Engineer: An arginine on one of the target's helices faces the nanobody, near an acidic loop and a patch of nonpolar side chains. The target is a response regulator from an unclassified Hydrogenophaga, and both chains are numbered sequentially.

Target: MTLEEKAGTSEDLTFMVVDDDQVLVHALARALRPLGKVAFSNNFDSVHLTASSAKPRVMLIDIDLPLVTGIEIARRIRSNQEMDLVYILMMTSHRSEAVLKQVAGLDVDGLLEKPIDIPALLVRVKAFLSEPRRGPPSSGN

Starting nanobody: QVQLQESGGGLVQPGGSLRLSCAASGTPFSIDIVGWYRQAPGKERELVASILDGRIPGYAESVEGRFTISRDNVKNTLYLQMNSLKPEDTAMYYCRDRGYRSWGQGTQVTVSS

The predicted pose of the binder on its target:
């Protein structure tokens, strides 16, 4: 299913989930829906463009995707300064040292190990959503 | 609520070294991602180095091999050892704790040729 495009609705997208595991995507969408609007994408090579348009508050990005890695997707997203405030959580099935070093070199907000602890994720995401949206000091931009 | 204070910046010759410190107060650093960013005049802020899960360092390509990030959990302090400094390293350096989405006030590093 293609990512839902903005259609002039007054509702902002809260979550975007980027994972090819449909069972996990469905479970995440069900768990996150009480907190805000959820979208997912089947077009991993262009999801960074869709995210730039939709500007979700939170993105969950699996590292191991077909044809393009979640690492590359996150890098593309952060190349757009307008996306600096998006809360990006990477997801992985393995916490190998190579994966950990790649994620530590990304401008992302965290790394989740699969199987995802959904209650812990909800606590973390609720905390983020309840905070005022902060950027760096405005005069130093 | 964590509060972050950077120190250790200054004026240094090319090829020199500096060690930046970032003291966290209020609460300890998070276990998520804490790191250093920099912003040169007229440029966008960029990631310099970070520590994931309190132990795994990562570096921007432009500083790898020259800079070393470390964390002292007893002193609740994040460090950036900067060696072989170049004029292009001139910037305001900021500490950030992404787990609490907090920034420091910044410390100026100037590498004059």
């Amino acid at each position: 299913m293609t990512l839902e495009e903005k259609a002039g609705t007054s509702e902002d997208l809260t979550f975007m989930v980027v994972d090819d595991d449909q069972v996990l995507v469905h479970a995440l969408a069900r768990a996150l829906r009480p907190l805000g609007k959820v979208a997912f994408s089947n077009n991993f090579d262009s999801v960074h463009l869709t995210a730039s348009s939709a500007k979700p508050r939170v993105m969950l990005i699996d590292i191991d995707l077909p044809l393009v890695t979640g690492i590359e997707i996150a890098r593309r997203i952060r190349s757009n300064q307008e996306m600096d405030l998006v809360y990006i959580l990477m997801m992985t099935s393995h916490r190998s040292e190579a994966v950990l070093k790649q994620v530590a070199g990304l401008d992302v907000d965290g790394l989740l190990e699969k199987p995802i602890d959904i209650p812990a994720l909800l606590v973390r995401v609720k905390a983020f959503l309840s905070e005022p949206r902060r950027g760096p000091p405005s005069s130093g931009n | 609520q964590v509060q972050l204070q950077e120190s250790g910046g200054g004026l240094v010759q090319p090829g020199g070294s500096l060690r930046l410190s970032c003291a966290a107060s209020g609460t300890p650093f998070s276990i998520d991602i804490v790191g250093w960013y920099r912003q040169a005049p007229g440029k966008e802020r960029e990631l310099v180095a970070s520590i994931l899960d309190g132990r795994i360092p990562g570096y921007a390509e432009s500083v790898e091999g020259r800079f070393t990030i470390s964390r002292d959990n007893v002193k609740n302090t994040l460090y950036l050892q900067m060696n072989s400094l170049k004029p292009e390293d001139t910037a305001m350096y900021y500490c950030r704790d992404r787990g609490y989405r907090s920034w420091g006030q910044g410390t100026q590093v100037t590498v004059s040729s």

Analyst: That is the target's Arg124. All structures and binding outcomes here are computed, and none is backed by experiment.

Engineer: Each mutant changes one nanobody residue in the incumbent, the best design so far. What about Tyr59 to Phe, in CDR2?

Analyst: Tyr59 only grazes the target's Gly105. Predicted binding is unchanged. Phe grazes it too, so the hydroxyl seems to contribute little.

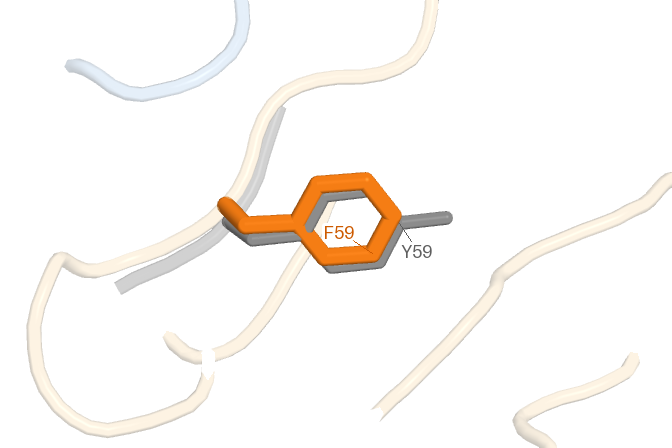
Tyr59 to Phe, with the old side chain gray and the new orange; target residues, blue in these close-ups, are too distant to appear. These views use one predicted model apiece and draw its polar contacts as dashes; the text follows the consensus of the predictions, so the two can differ.

Engineer: And Ile56 to Tyr, also in CDR2?

Analyst: Ile56 rests against the target's Leu100 and Lys101. The mutant comes out about level in the prediction. Tyr keeps Leu100 and trades Lys101 for Glu97, suggesting room for bulk along this helix.

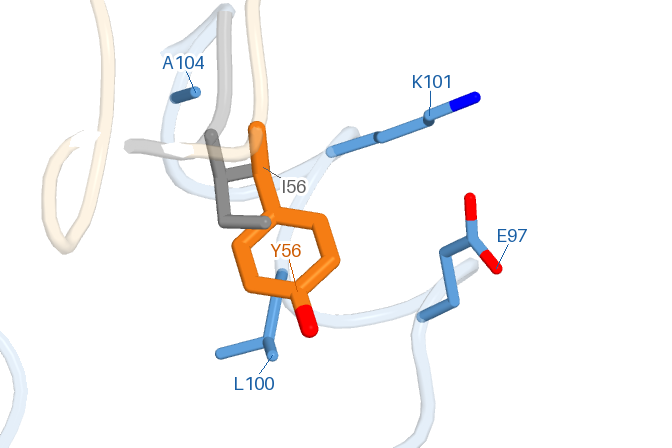
Ile56 to Tyr, with target Glu97, Leu100, Lys101 and Ala104.

Engineer: What does Leu52 to Arg do?

Analyst: This CDR2 leucine nestles among the target's Leu100, Val103, Ala104 and Leu111. Predicted binding is sharply reduced. No reliable arrangement of the complex emerges, probably because a long, charged side chain is a poor fit for that nonpolar patch.

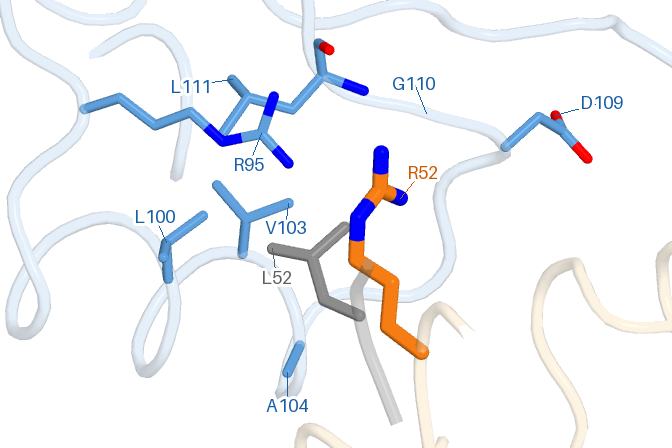
Leu52 to Arg, with target residues including Leu100, Val103, Ala104 and Leu111.

Engineer: How about Asp32 to His, in CDR1?

Analyst: Asp32 forms a salt bridge with the target's Arg124. Predicted binding is essentially unchanged. His lies against that arginine and hydrogen-bonds to it, so a polar partner may suffice without a negative charge. The starting design remains the incumbent.

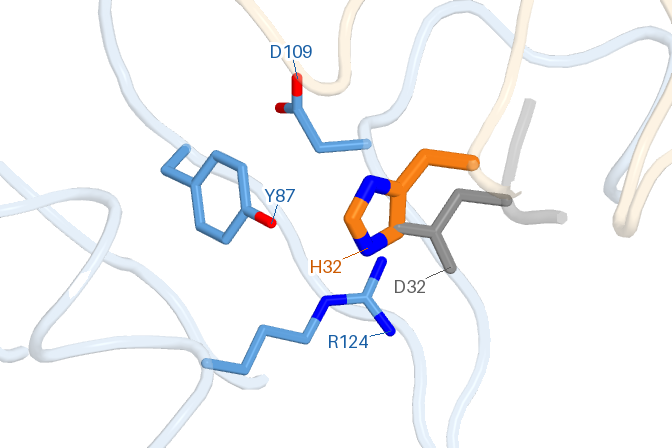
Asp32 to His, with target Tyr87, Asp109 and Arg124.

Engineer: And Asp32 to Ile?

Analyst: The same salt bridge is at stake. This replacement is predicted to impair binding. Ile only brushes the target's Gly110 and Arg124, and the likely cost is that it offers the arginine neither charge nor hydrogen bond.

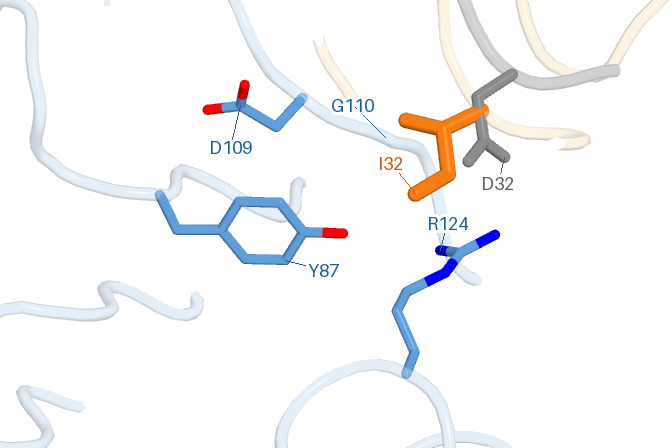
Asp32 to Ile, with target Tyr87, Asp109, Gly110 and Arg124.

Engineer: What happens with Arg98 to Lys, in CDR3?

Analyst: Arg98 forms salt bridges with the target's Asp107 and Asp109 and hydrogen-bonds to the Val108 backbone, while sitting near the target's like-charged Arg78. Predicted binding is improved, making this the new incumbent. Lys keeps all those contacts, so they don't explain the gain. Elsewhere, the nanobody's Leu47 reaches Asp107 and its Arg101 bonds to the Ala127 backbone, which may help.

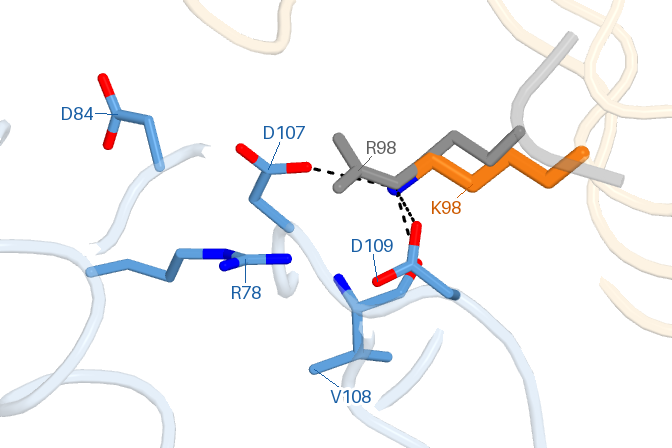
Arg98 to Lys, with target Arg78, Asp84, Asp107, Val108 and Asp109.

Engineer: With Lys98 in place, what about Ile33 to Leu?

Analyst: In the incumbent, this CDR1 residue touches the target's Val108 and Gly110. The mutant is expected to be a stronger binder and takes over as incumbent. Leu33 lies against the target's Asp109, and their backbones form a hydrogen bond. The nanobody's Asp32 also gains a hydrogen bond to Tyr87, and its Glu44 one to Gln81, though its Asp53 loses a salt bridge with Arg95. Moving the side-chain branch away from the backbone may let CDR1 settle closer.

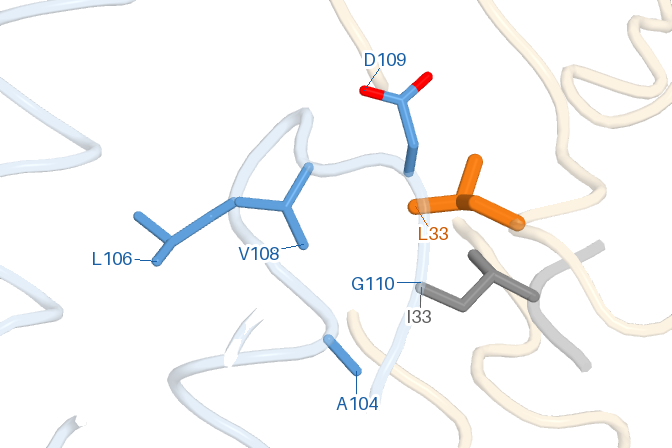
Ile33 to Leu, with target Ala104, Leu106, Val108, Asp109 and Gly110.

Engineer: Now on the Leu33 and Lys98 design, Pro57 to Asn?

Analyst: Pro57, in CDR2, makes only glancing contact with the target's Lys101 and Ala104. The mutant comes out far behind in the prediction. It has no dependable docked position. Such light contacts don't account for that, but proline's rigid ring may hold the loop in shape.

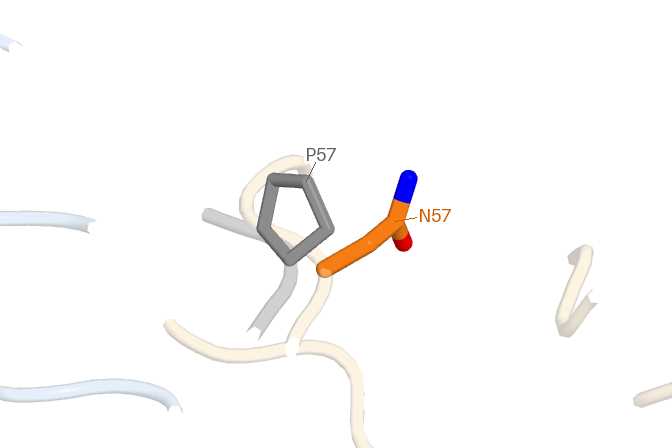
Pro57 to Asn, with no target residue near enough to draw.

Engineer: What about Ile56 to Thr?

Analyst: Ile56 now sits against the target's Leu100 and Ala104. Predicted binding is reduced. Thr touches Leu100 and Lys101 instead, and CDR1 loses its hydrogen bonds to Tyr87 and the Asp109 backbone. A smaller, more polar side chain probably covers this helix less well.

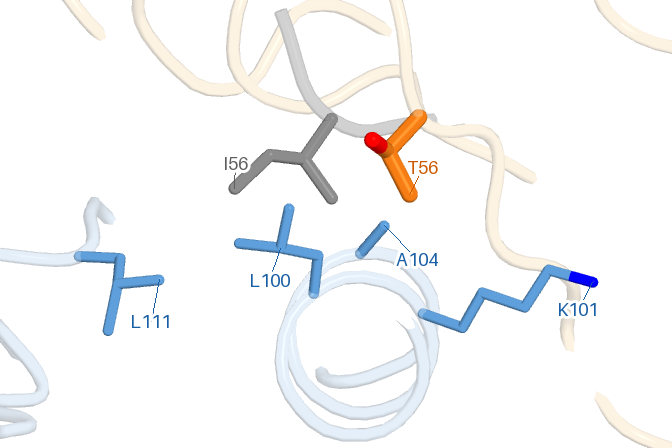
Ile56 to Thr, with target Leu100, Lys101, Ala104 and Leu111.

Engineer: And Leu33 to Val?

Analyst: Leu33 has both packing and a backbone hydrogen bond with the target's Asp109. The mutant is expected to be a much weaker binder. Val still touches Asp109 but lacks the bond. Like Ile, it branches next to the backbone, and it is shorter too, which may seat the loop poorly.

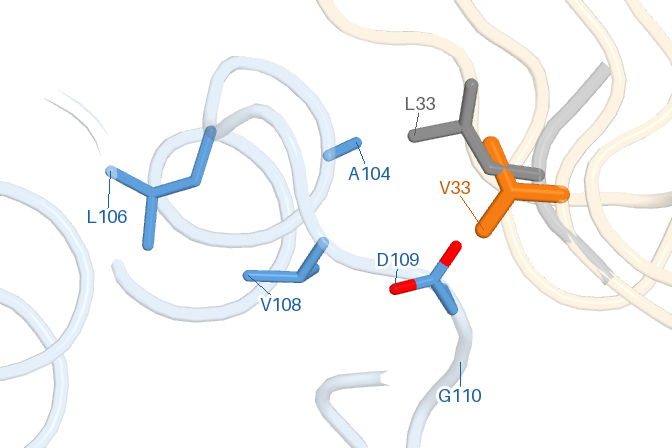
Leu33 to Val, with target Ala104, Leu106, Val108, Asp109 and Gly110.

Engineer: How does Ile56 to Val fare?

Analyst: Again the isoleucine starts against the target's Leu100 and Ala104. Predicted binding is greatly reduced. Val touches Leu100 and Lys101, and the nanobody's Arg55 loses its salt bridge with Glu113. Since Tyr was tolerated in the starting design, size seems to matter here, though the contacts don't clearly explain why Val falls further than Thr.

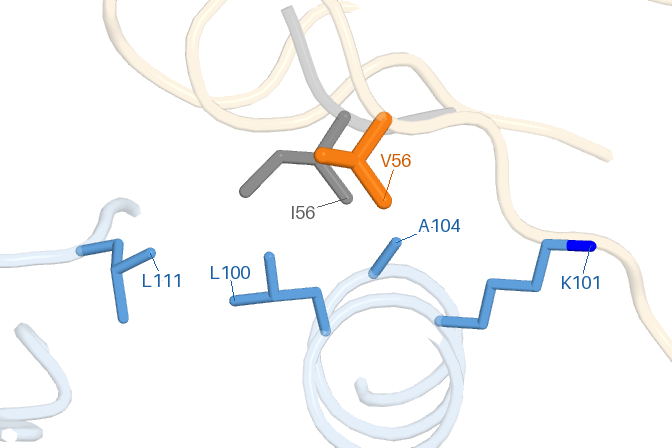
Ile56 to Val, with target Leu100, Lys101, Ala104 and Leu111.

Engineer: What about Asp32 to Glu?

Analyst: In this incumbent, Asp32 bridges to the target's Arg124, hydrogen-bonds to Tyr87 and presses against Tyr87 and Asp109. The mutant comes out behind in the prediction. Glu keeps only the salt bridge, and Leu33 loses its backbone bond. The extra methylene probably upsets a close fit that charge alone cannot preserve.

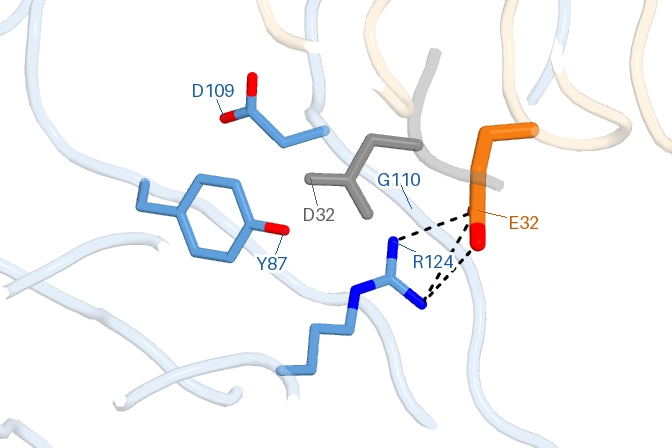
Asp32 to Glu, with target Tyr87, Asp109, Gly110 and Arg124.

Engineer: And Arg101 to Met, in CDR3?

Analyst: Arg101 leans on the target's Phe128. The replacement is predicted to impair binding severely. Met keeps that contact, so the local packing doesn't explain the drop, although Leu33's backbone bond disappears. Arginine's charge may matter near the target's Glu131, its salt-bridge partner in the starting design.

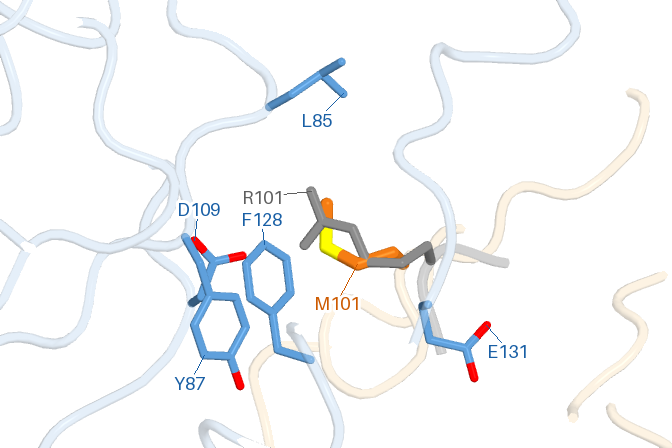
Arg101 to Met, with target residues including Tyr87, Phe128 and Glu131.

Engineer: What does Asp32 to Ile do in the present incumbent?

Analyst: Here the aspartate engages the target's Tyr87 and Asp109 as well as Arg124. Predicted binding is sharply reduced. The complex has no trustworthy placement. The penalty is larger than in the starting design, plausibly because Asp32 now has more interactions to lose.

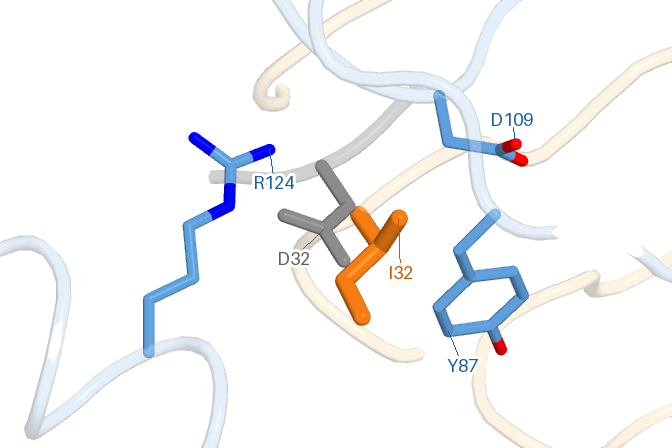
Asp32 to Ile, with target Tyr87, Asp109 and Arg124.

Engineer: And Asp32 to Val?

Analyst: This removes the same carboxylate from the target's Arg124 and Tyr87. The mutant falls far behind in the prediction. Val touches only Asp109, and Leu33's backbone bond goes. The nanobody's Asp53 pairs with Arg124 instead, which suggests a rearrangement that fails to compensate.

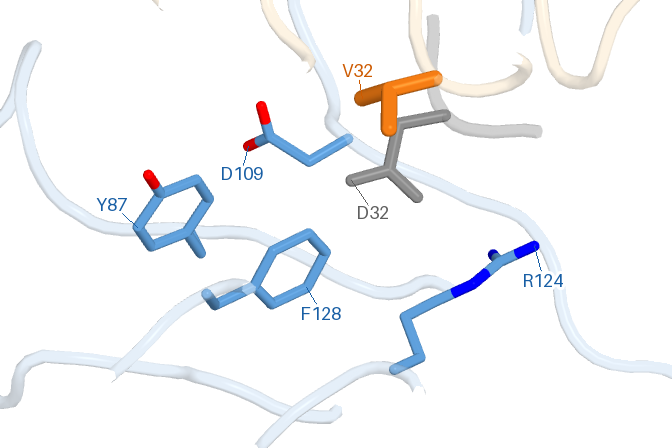
Asp32 to Val, with target Tyr87, Asp109, Arg124 and Phe128.

Engineer: How about Asp32 to Leu?

Analyst: Once more, the starting point is Asp32's polar links to the target's Arg124 and Tyr87. A much weaker binder is expected. Leu merely lies against Arg124, and Leu33 again loses its backbone bond. Leucine resembles aspartate in shape, so the missing polar group is the likely cause.

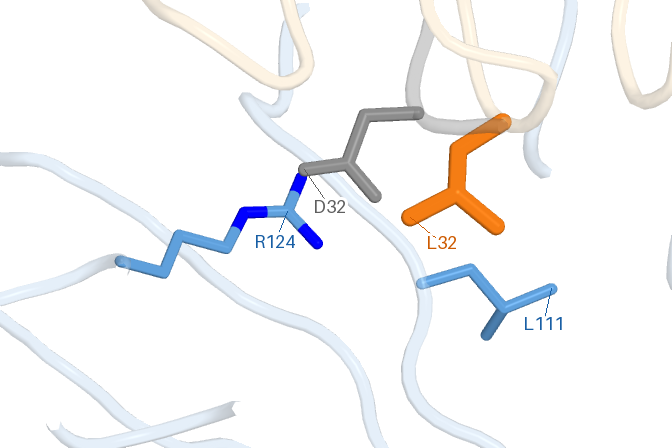
Asp32 to Leu, with the old binder overlaid on the new pose beside target Leu111 and Arg124.

Engineer: What about Arg96 to Lys, in CDR3?

Analyst: Arg96 has no lasting contact with the target. Predicted binding is reduced. Lys has none either, but the nanobody shifts, and CDR1 loses its hydrogen bonds to Tyr87 and the Asp109 backbone. The effect seems indirect, perhaps through Arg96 supporting the nanobody's own loops.

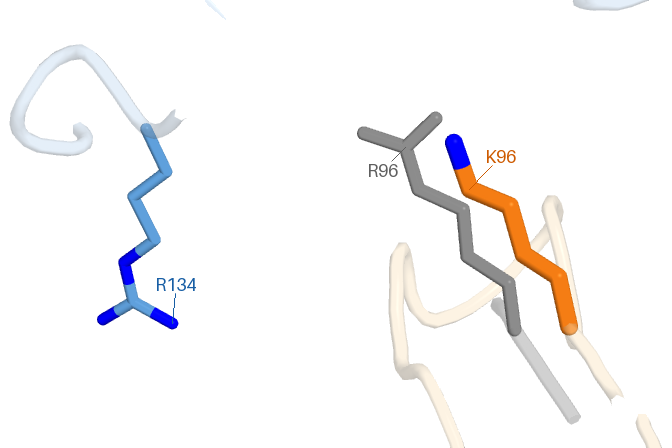
Arg96 to Lys, with target Arg134.

Engineer: Which design is best overall?

Analyst: The one carrying Arg98 to Lys and Ile33 to Leu. It is predicted to bind far better than the start, with moderate confidence in the modelled interface.

Its sequence is: QVQLQESGGGLVQPGGSLRLSCAASGTPFSIDLVGWYRQAPGKERELVASILDGRIPGYAESVEGRFTISRDNVKNTLYLQMNSLKPEDTAMYYCRDKGYRSWGQGTQVTVSS

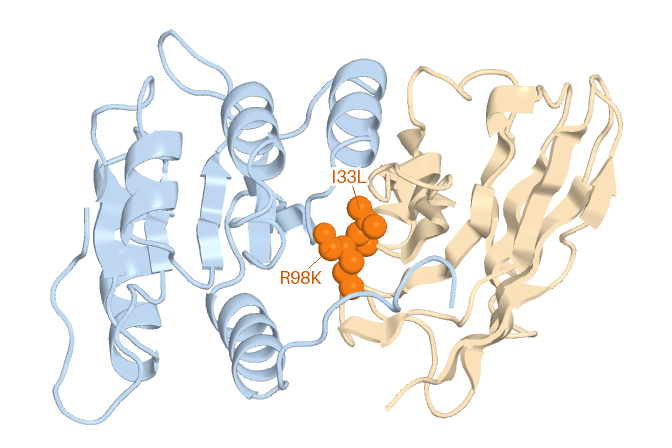
The final complex, with the target pale blue, the nanobody pale orange and the changed side chains, Leu33 and Lys98, as orange spheres.

Engineer: So what does this target want from a binder?

Analyst: The predictions favor a short polar side chain at nanobody position 32, facing the target's Arg124 and Tyr87. Asp serves well, and His was tolerated in the starting design. They favor Leu at 33, with its backbone bonded to the target's Asp109, and a positive charge at 98, Lys over Arg, for Asp107 and Asp109. In CDR2, they favor Leu52 in the target's nonpolar patch and a side chain at least as large as Ile at 56, against Leu100.

They argue against nonpolar side chains or the longer Glu at 32, Val at 33, Arg at 52, and Thr or Val at 56. They also favor keeping the nanobody's Pro57, Arg96 and Arg101, whose replacements are predicted to impair binding even though these residues touch the target little or not at all.